Binder design against the YegP family protein from Joostella

The target is the YegP family protein from Joostella, or possibly one domain of it.

Target sequence: MFKIFFNKKTNNFYFHLCNSDGKLIFISKNYSDKDDLDSDVNIIINNSIASYERKTTVDGKFYFIIKNNGGISIGKSGSYSSEAGMNNSINTIKNSIKKAIIKDLQ

Starting minibinder, which serves as the first template: HIKLIADSPIKLDEDGVSTVKITAEGKDMKEAIENKPEEIKEEVLKLIKENFGDYEPLEEEGKNYYYLSEDGNYLFYFGLEKDYVNLSVFKL

Co-folded model of the target and the binder:
């Protein structure tokens, strides 16, 4: 589920993506223009366009970033203690998000 | 009451994120989460305030909590798992 927020204190939009249990998967960058946010959300929903980069921290944790079709980072995941946990979250995005419900919360 | 321990210092990396695993000092964390989830929530929020200052609630779903820093520059997520708390801090 995508949840879109407007941060009135910074005048920026952002979104986060969570699974069906409400667990965090991904946090977007800030957007000053809502249309840019909507474009990047659509890129994630269309699996063939989004690019996933898997990363490892120096302390052995795993995370990923998603890039849009211009090669610009859309945001980042939280860290996982295992590659399997990270890969499960990526698969949830690719397989389960095709009918994502977008909520605007202020 | 319940004293929480993080598995690493709460420090933001170069990407502006920190994720730590939190357990209870000297207590069964699974039992504490099952029986005293609101006390665990309040203690995690105390850790957040000590490290990052004041916060506002943003969202709650089940045992997953989302808070925003008062200045709007940090997002705090924490989830009460089976036997630990997963705390993530993001600089927005």
């Amino acid at each position: 589920m995508f949840k879109i927020f407007f941060n009135k204190k910074t005048n920026n939009f952002y979104f986060h993506l969570c699974n069906s249990d409400g667990k965090l998967i991904f946090i977007s960058k800030n957007y000053s223009d809502k249309d840019d946010l909507d474009s990047d959300v659509n890129i994630i929903i269309n699996n063939s366009i989004a690019s996933y980069e898997r990363k490892t921290t120096v302390d052995g944790k795993f995370y990923f970033i998603i890039k849009n079709n211009g090669g610009i980072s859309i945001g980042k995941s939280g860290s996982y203690s295992s590659e399997a946990g990270m890969n499960n979250s990526i698969n949830t995005i690719k397989n389960s998000i095709k009918k994502a419900i977008i909520k605007d919360l202020q | 009451h319940i004293k929480l321990i993080a598995d690493s210092p709460i420090k933001l990396d170069e990407d502006g994120v920190s994720t730590v695993k939190i357990t209870a000092e000297g207590k069964d964390m699974k039992e504490a989460i099952e029986n005293k989830p609101e006390e665990i929530k309040e203690e995690v929020l105390k850790l957040i305030k000590e490290n990052f200052g004041d916060y506002e609630p943003l969202e709650e779903e089940g045992k997953n909590y989302y808070y925003l820093s008062e200045d709007g520059n940090y997002l705090f997520y924490f989830g009460l798992e089976k036997d630990y708390v997963n705390l993530s801090v993001f600089k927005l």

All structures and outcomes here are computed rather than measured, with the effect of each sequence change inferred from a predicted interface.

Round 1. The E70Y/Y77F variant probably binds much less strongly than the template. Binder E70, in a loop, only grazes target K9, while Y77, on strand 5, rests against target K23 and L24. The variant cannot be placed reliably on the target, so its contacts are unknown, and neither substitution can be singled out. The template stays.

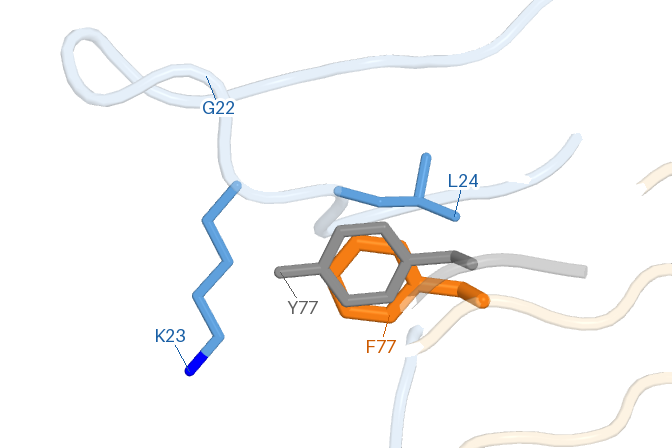
Y77F near target G22, K23 and L24, with the old side chain in gray, the new one in orange and target residues in blue. Only one of the repeated predictions is pictured each time, with dashes for its possible hydrogen bonds; the text follows the consensus of the predictions, so the two can differ.

Round 2. In the predictions, F90Y with L92E appears to compromise binding severely. Binder F90, on strand 6, lies against target L24, I27, K76, S77 and G78, and the terminal L92 brushes target N7, I27 and N30. Both substitutions bring polar groups toward a partly nonpolar surface, which may be costly, but no dependable pose emerges to confirm this. Neither is kept.

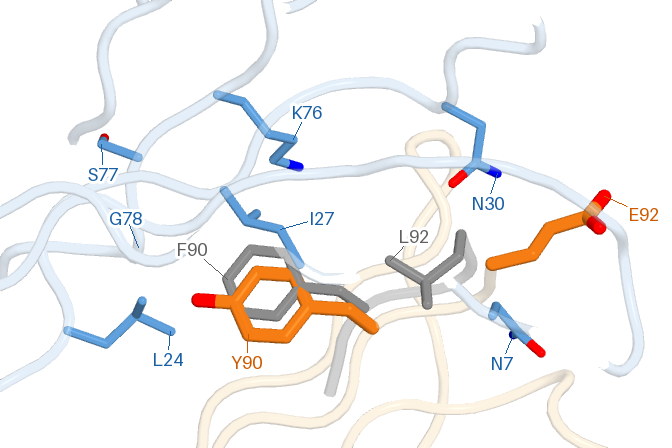
F90Y and L92E with target N7, L24, I27, N30, K76, S77 and G78.

Round 3. By the model's reckoning, the E56Y variant is about as good a binder as the template. Binder E56, on strand 3, forms a salt bridge with target K9, whereas the uncharged tyrosine hardly reaches that lysine. The ion pair seems dispensable, as solvent-exposed ones often are. The template is unchanged.

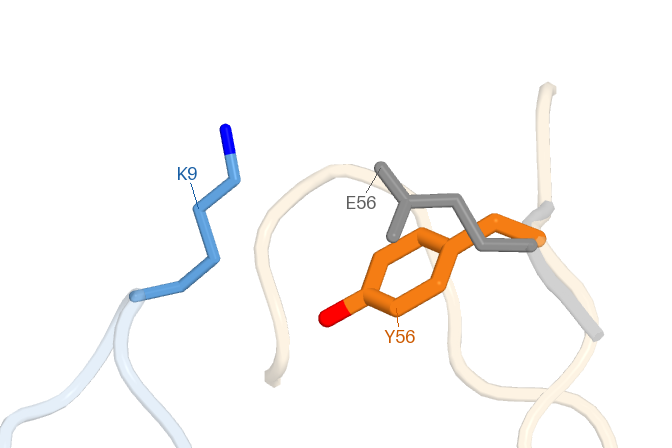
E56Y beside target K9.

Round 4. E70I is predicted to leave the binder far less able to bind the target. The binder loop's faint contact with target K9 disappears. Elsewhere, binder E59 loses its salt bridge to target K3 and binder N64 its hydrogen bond to the target D21 backbone, while binder Y65 settles against target G22 and K23. The interface shifts, but the local contacts do not explain so large an effect. E70 stays.

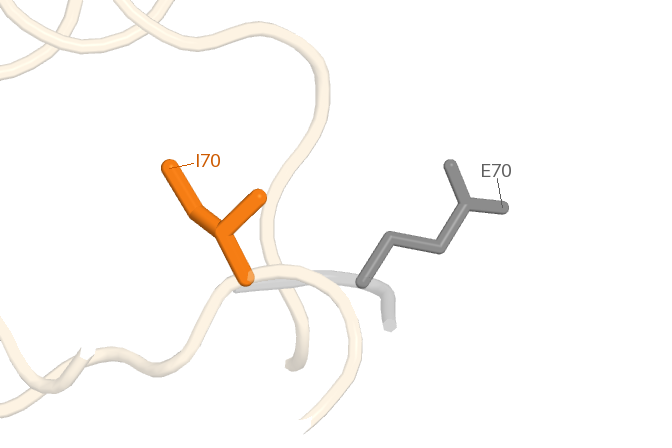
E70I, with the old binder laid onto the new pose and no target residue close enough to draw.

Round 5. Relative to the template, E61D is expected to give a roughly equivalent binder. Binder E61, on strand 3, pairs with target K3 and leans on target G22. The shorter aspartate gives up both and only skims target D21, and binder N64 slips off target K23. Binder E59 still pairs with K3, which may cushion the loss. The substitution is not adopted.

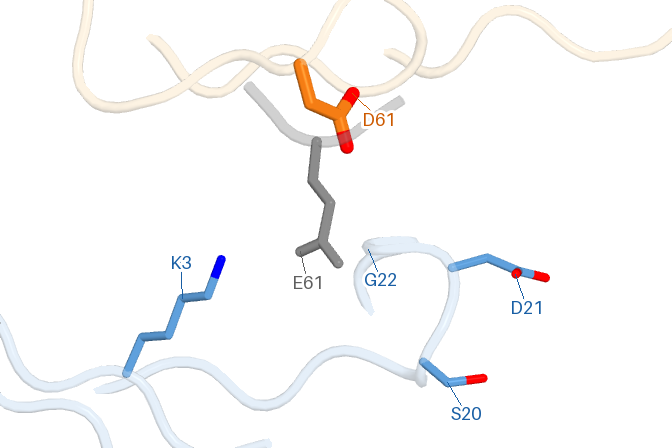
E61D with target K3, S20, D21 and G22.

Round 6. The S8K/E70P variant versus the template: they are predicted to bind about the same. Binder S8, in a loop, scarcely meets target K61, but the lysine forms a salt bridge with target D59. Binder P70 grazes target K9 as the glutamate did. Meanwhile, binder T19 loses hydrogen bonds to target K61 and S79, and binder G72 loses one to target N7. Gains and losses may cancel, and evidently a charge at position 70 is not always required. The template stays.

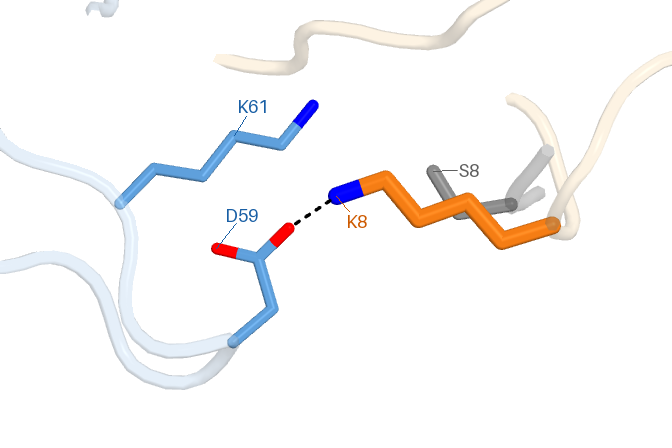
S8K with target D59 and K61.

Round 7. The D7W/Y77Q variant probably binds about as strongly as the template. Binder D7, in a loop, is marginally in touch with target K61, and the tryptophan finds no lasting partner. Binder Q77 leaves the tyrosine's site at target K23 and L24 to lie against target S79 and hydrogen-bond to its backbone. The whole pose differs, so this says little about glutamine in the original arrangement. Neither substitution is kept.

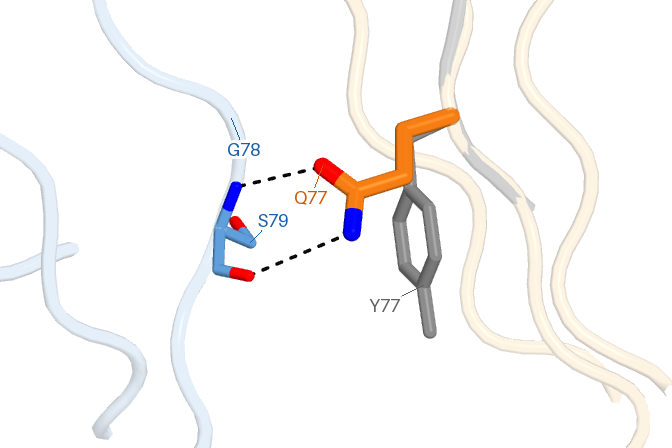
Y77Q near target G78 and S79, with the old binder laid onto the new pose.

Round 8. As modelled, E56D with E70K appears to compromise binding heavily. Binder D56 preserves the salt bridge to target K9, while K70 has no consistent target contact. As in round 4, binder E59 lets go of target K3 and binder N64 loses its bond to target D21. The resemblance points toward position 70, though E70K is not tested alone. The template stands.

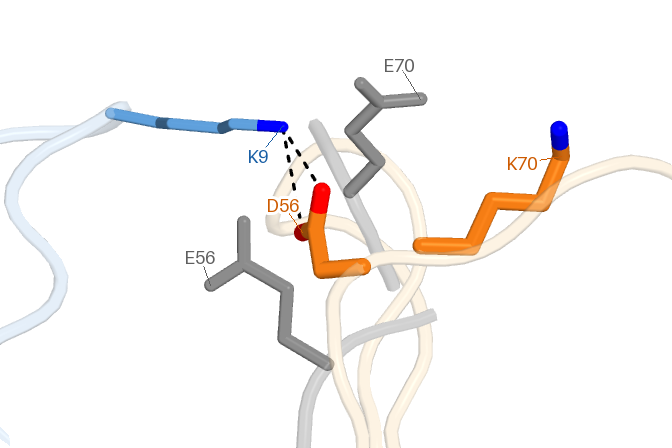
E56D and E70K with target K9.

Round 9. By the model's reckoning, the L68E variant is about level with the template. Binder L68, on strand 4, only brushes target N7, and the glutamate gains a hydrogen bond to target Y14. That bond may merely repay the cost of stripping water from the carboxylate. L68 stays.

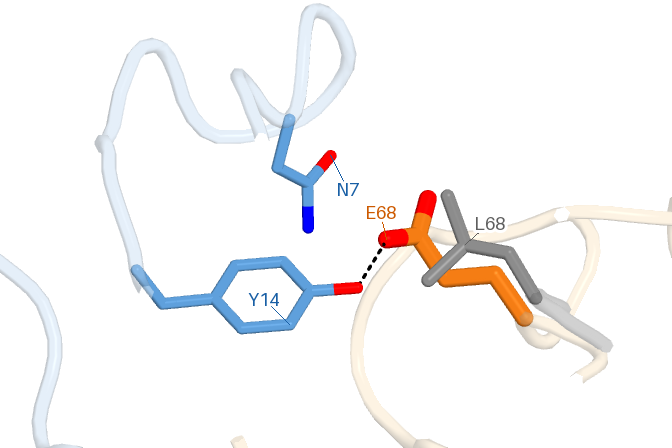
L68E with target N7 and Y14.

Round 10. L75D is predicted to leave the binder better able to bind the target. Binder L75, on strand 5, rests on target I27. The aspartate keeps that contact, fits against target Y14, and hydrogen-bonds to both Y14 and target H16. It probably helps by satisfying two polar side chains that leucine cannot. Binder Y66 also picks up target C18, and binder D15 and V17 reach target T57 and Y63, respectively. This variant becomes the template.

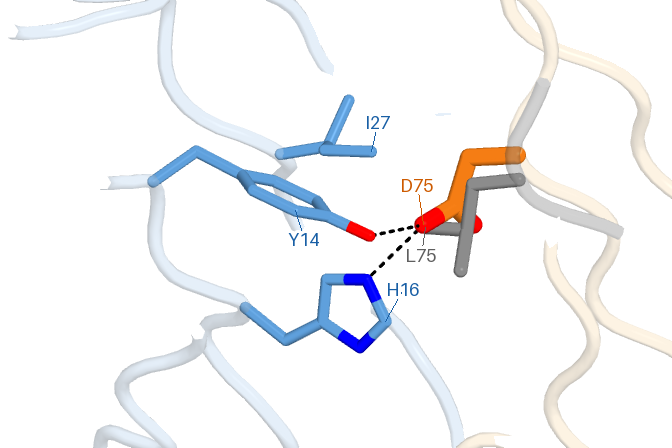
L75D with target Y14, H16 and I27.

Round 11. Relative to the template, Y66F makes a better binder in the predictions. Binder Y66, on strand 4, sits against target H16, C18 and L24, and hydrogen-bonds to the backbone of target G22 and L24. Phenylalanine keeps the packing without those bonds, while binder T19 gains hydrogen bonds to target S79. The ring seems to be what matters, and the hydroxyl may constrain its seating more than it helps. Y66F joins L75D in the template.

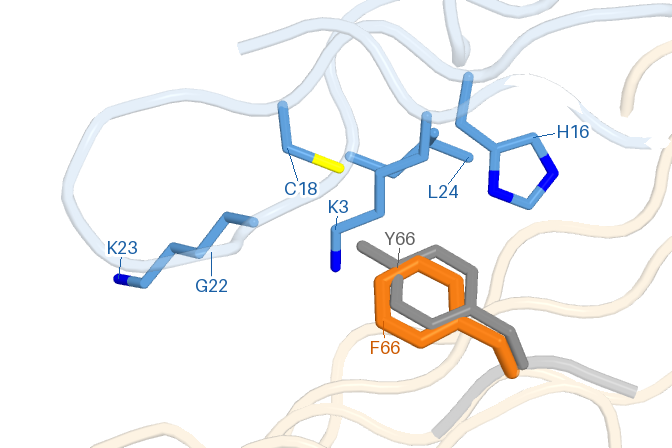
Y66F with target H16, C18, G22, K23 and L24.

Round 12. The N64A variant versus the template: the variant is predicted to bind far more weakly. Binder N64, on strand 4, hydrogen-bonds to the target D21 backbone and nestles against target G22 and K23. Alanine cannot make that side-chain bond and hardly reaches either neighbour. Farther off, binder D15 and V17 lose contacts with target T57, V58 and Y63. The asparagine likely anchors the binder on the D21 loop, and it is retained.

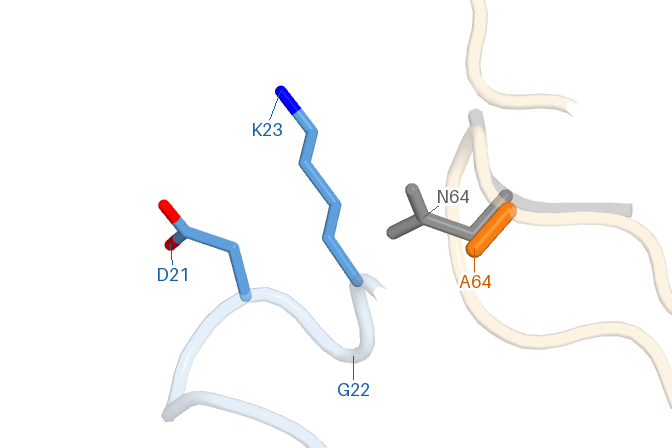
N64A with target D21, G22 and K23.

Round 13. The D71N/L92I variant probably binds much less strongly than the template. Binder D71, in a loop, skims target K9 and T10, and the asparagine skims only K9. Binder L92 by now lies against target Y14 and I27, which isoleucine touches only lightly. Binder D15 and T19 also lose hydrogen bonds. Poorer packing or the loss of a charge near K9 could be responsible. Both substitutions are dropped.

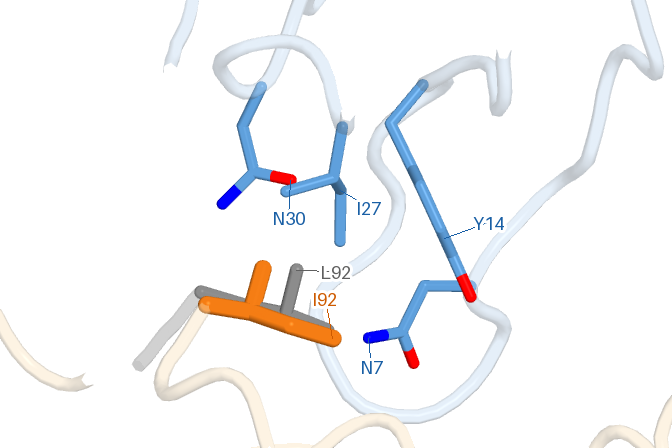
L92I with target N7, Y14, I27 and N30.

Round 14. In the predictions, L58S with F66Y appears to compromise binding sharply. Binder position 58, on strand 3, still touches target F5, although serine offers that ring much less nonpolar surface. Binder Y66 restores the hydrogen bonds to target G22 and L24. Round 11 suggests that the returning hydroxyl accounts for some of the decline, and the serine may add to it. The template is unchanged.

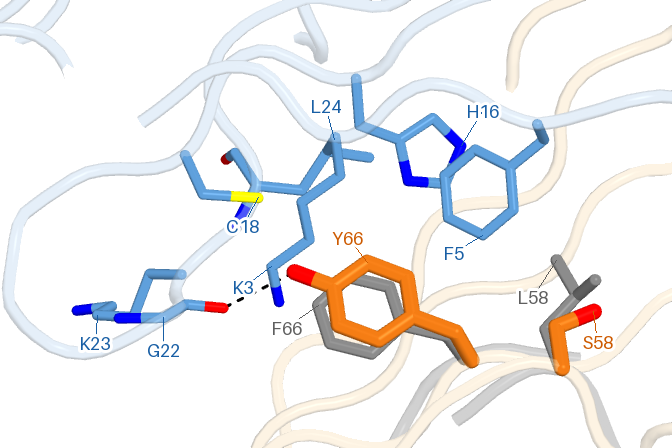
F66Y and L58S with target F5, H16, C18, G22 and L24.

Round 15. By the model's reckoning, the D13N/K49E variant is a stronger binder than the template. Binder D13, in a loop, touches target V58 and lies close to the like-charged target D59. The neutral asparagine settles against target T57 and Y63 instead. Binder E14 and D15 gain salt bridges to target K55, and D15 trades target T57 and V58 for I65. Relief of charge repulsion plausibly lets the loop reseat. Binder position 49, on helix 2, makes no lasting target contact either way, but an indirect contribution cannot be excluded. Both substitutions enter the template.

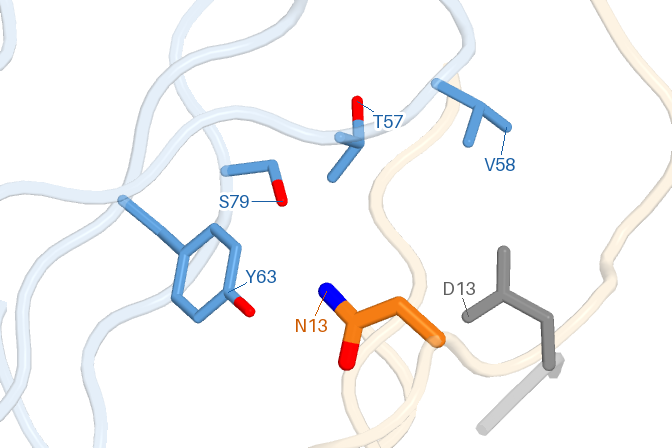
D13N with target T57, V58, Y63 and S79.

Round 16. D15F is predicted to leave the binder less able to bind the target. Binder D15 forms a salt bridge with target K55, hydrogen-bonds to target Y63, and fits against Y63 and I65. Phenylalanine lies against target T57 and Y63 and keeps the backbone bond to target K76, but loses both polar side-chain interactions. Binder N13 also loses its packing, and binder E14 leaves K55. A small acid seems to suit this loop better than a bulky ring, and D15 stays.

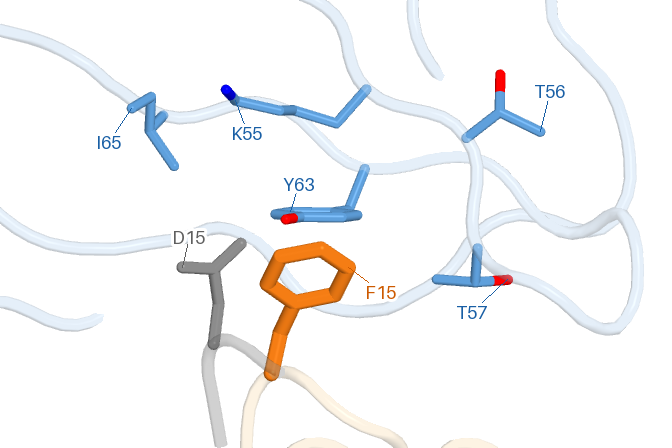
D15F with target K55, T56, T57, Y63 and I65.

The best design overall comes from round 15 and carries D13N, K49E, Y66F and L75D. It is predicted to bind far better than the starting design, with a confidently modelled interface.

Final sequence: HIKLIADSPIKLNEDGVSTVKITAEGKDMKEAIENKPEEIKEEVLKLIEENFGDYEPLEEEGKNYFYLSEDGNYDFYFGLEKDYVNLSVFKL

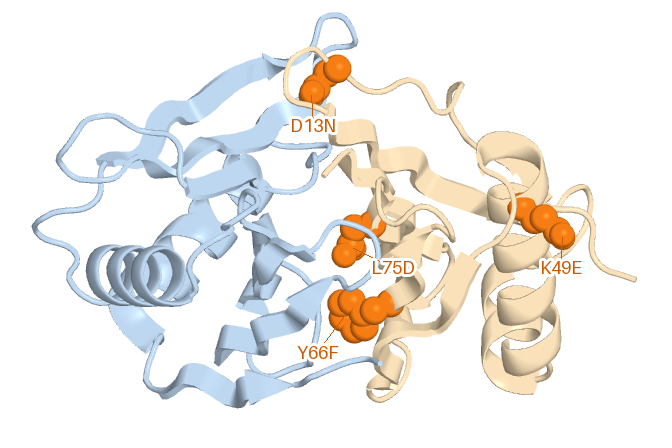
The final complex, with the target in pale blue, the binder in pale orange and side chains that differ from the start as orange spheres.

For this target, the predictions favor a nonpolar centre with well-placed polar groups around it. The clearest preferences are for binder F66 against target H16, C18 and L24, binder D75 bonded to target Y14 and H16, and binder N64 on the target D21 loop. A small acid is also favored at binder position 15, facing target K55 and Y63. With evidence only from paired substitutions, the predictions lean toward neutral N13 near target D59 and nonpolar L58, F90 and L92 against target F5, L24 and I27.

Binder T19 and Y77 also contribute contacts, and binder E59 and E81 pair with target K3 and K23, respectively. The salt bridges from binder E56 and E61 each appear expendable. The changes to avoid are a hydroxyl on the ring at binder position 66, alanine at 64, phenylalanine at 15 and isoleucine at 70. Binder E70 is safest left alone, since three of the four variants that replace it are predicted to fare far worse despite its slight contact with the target.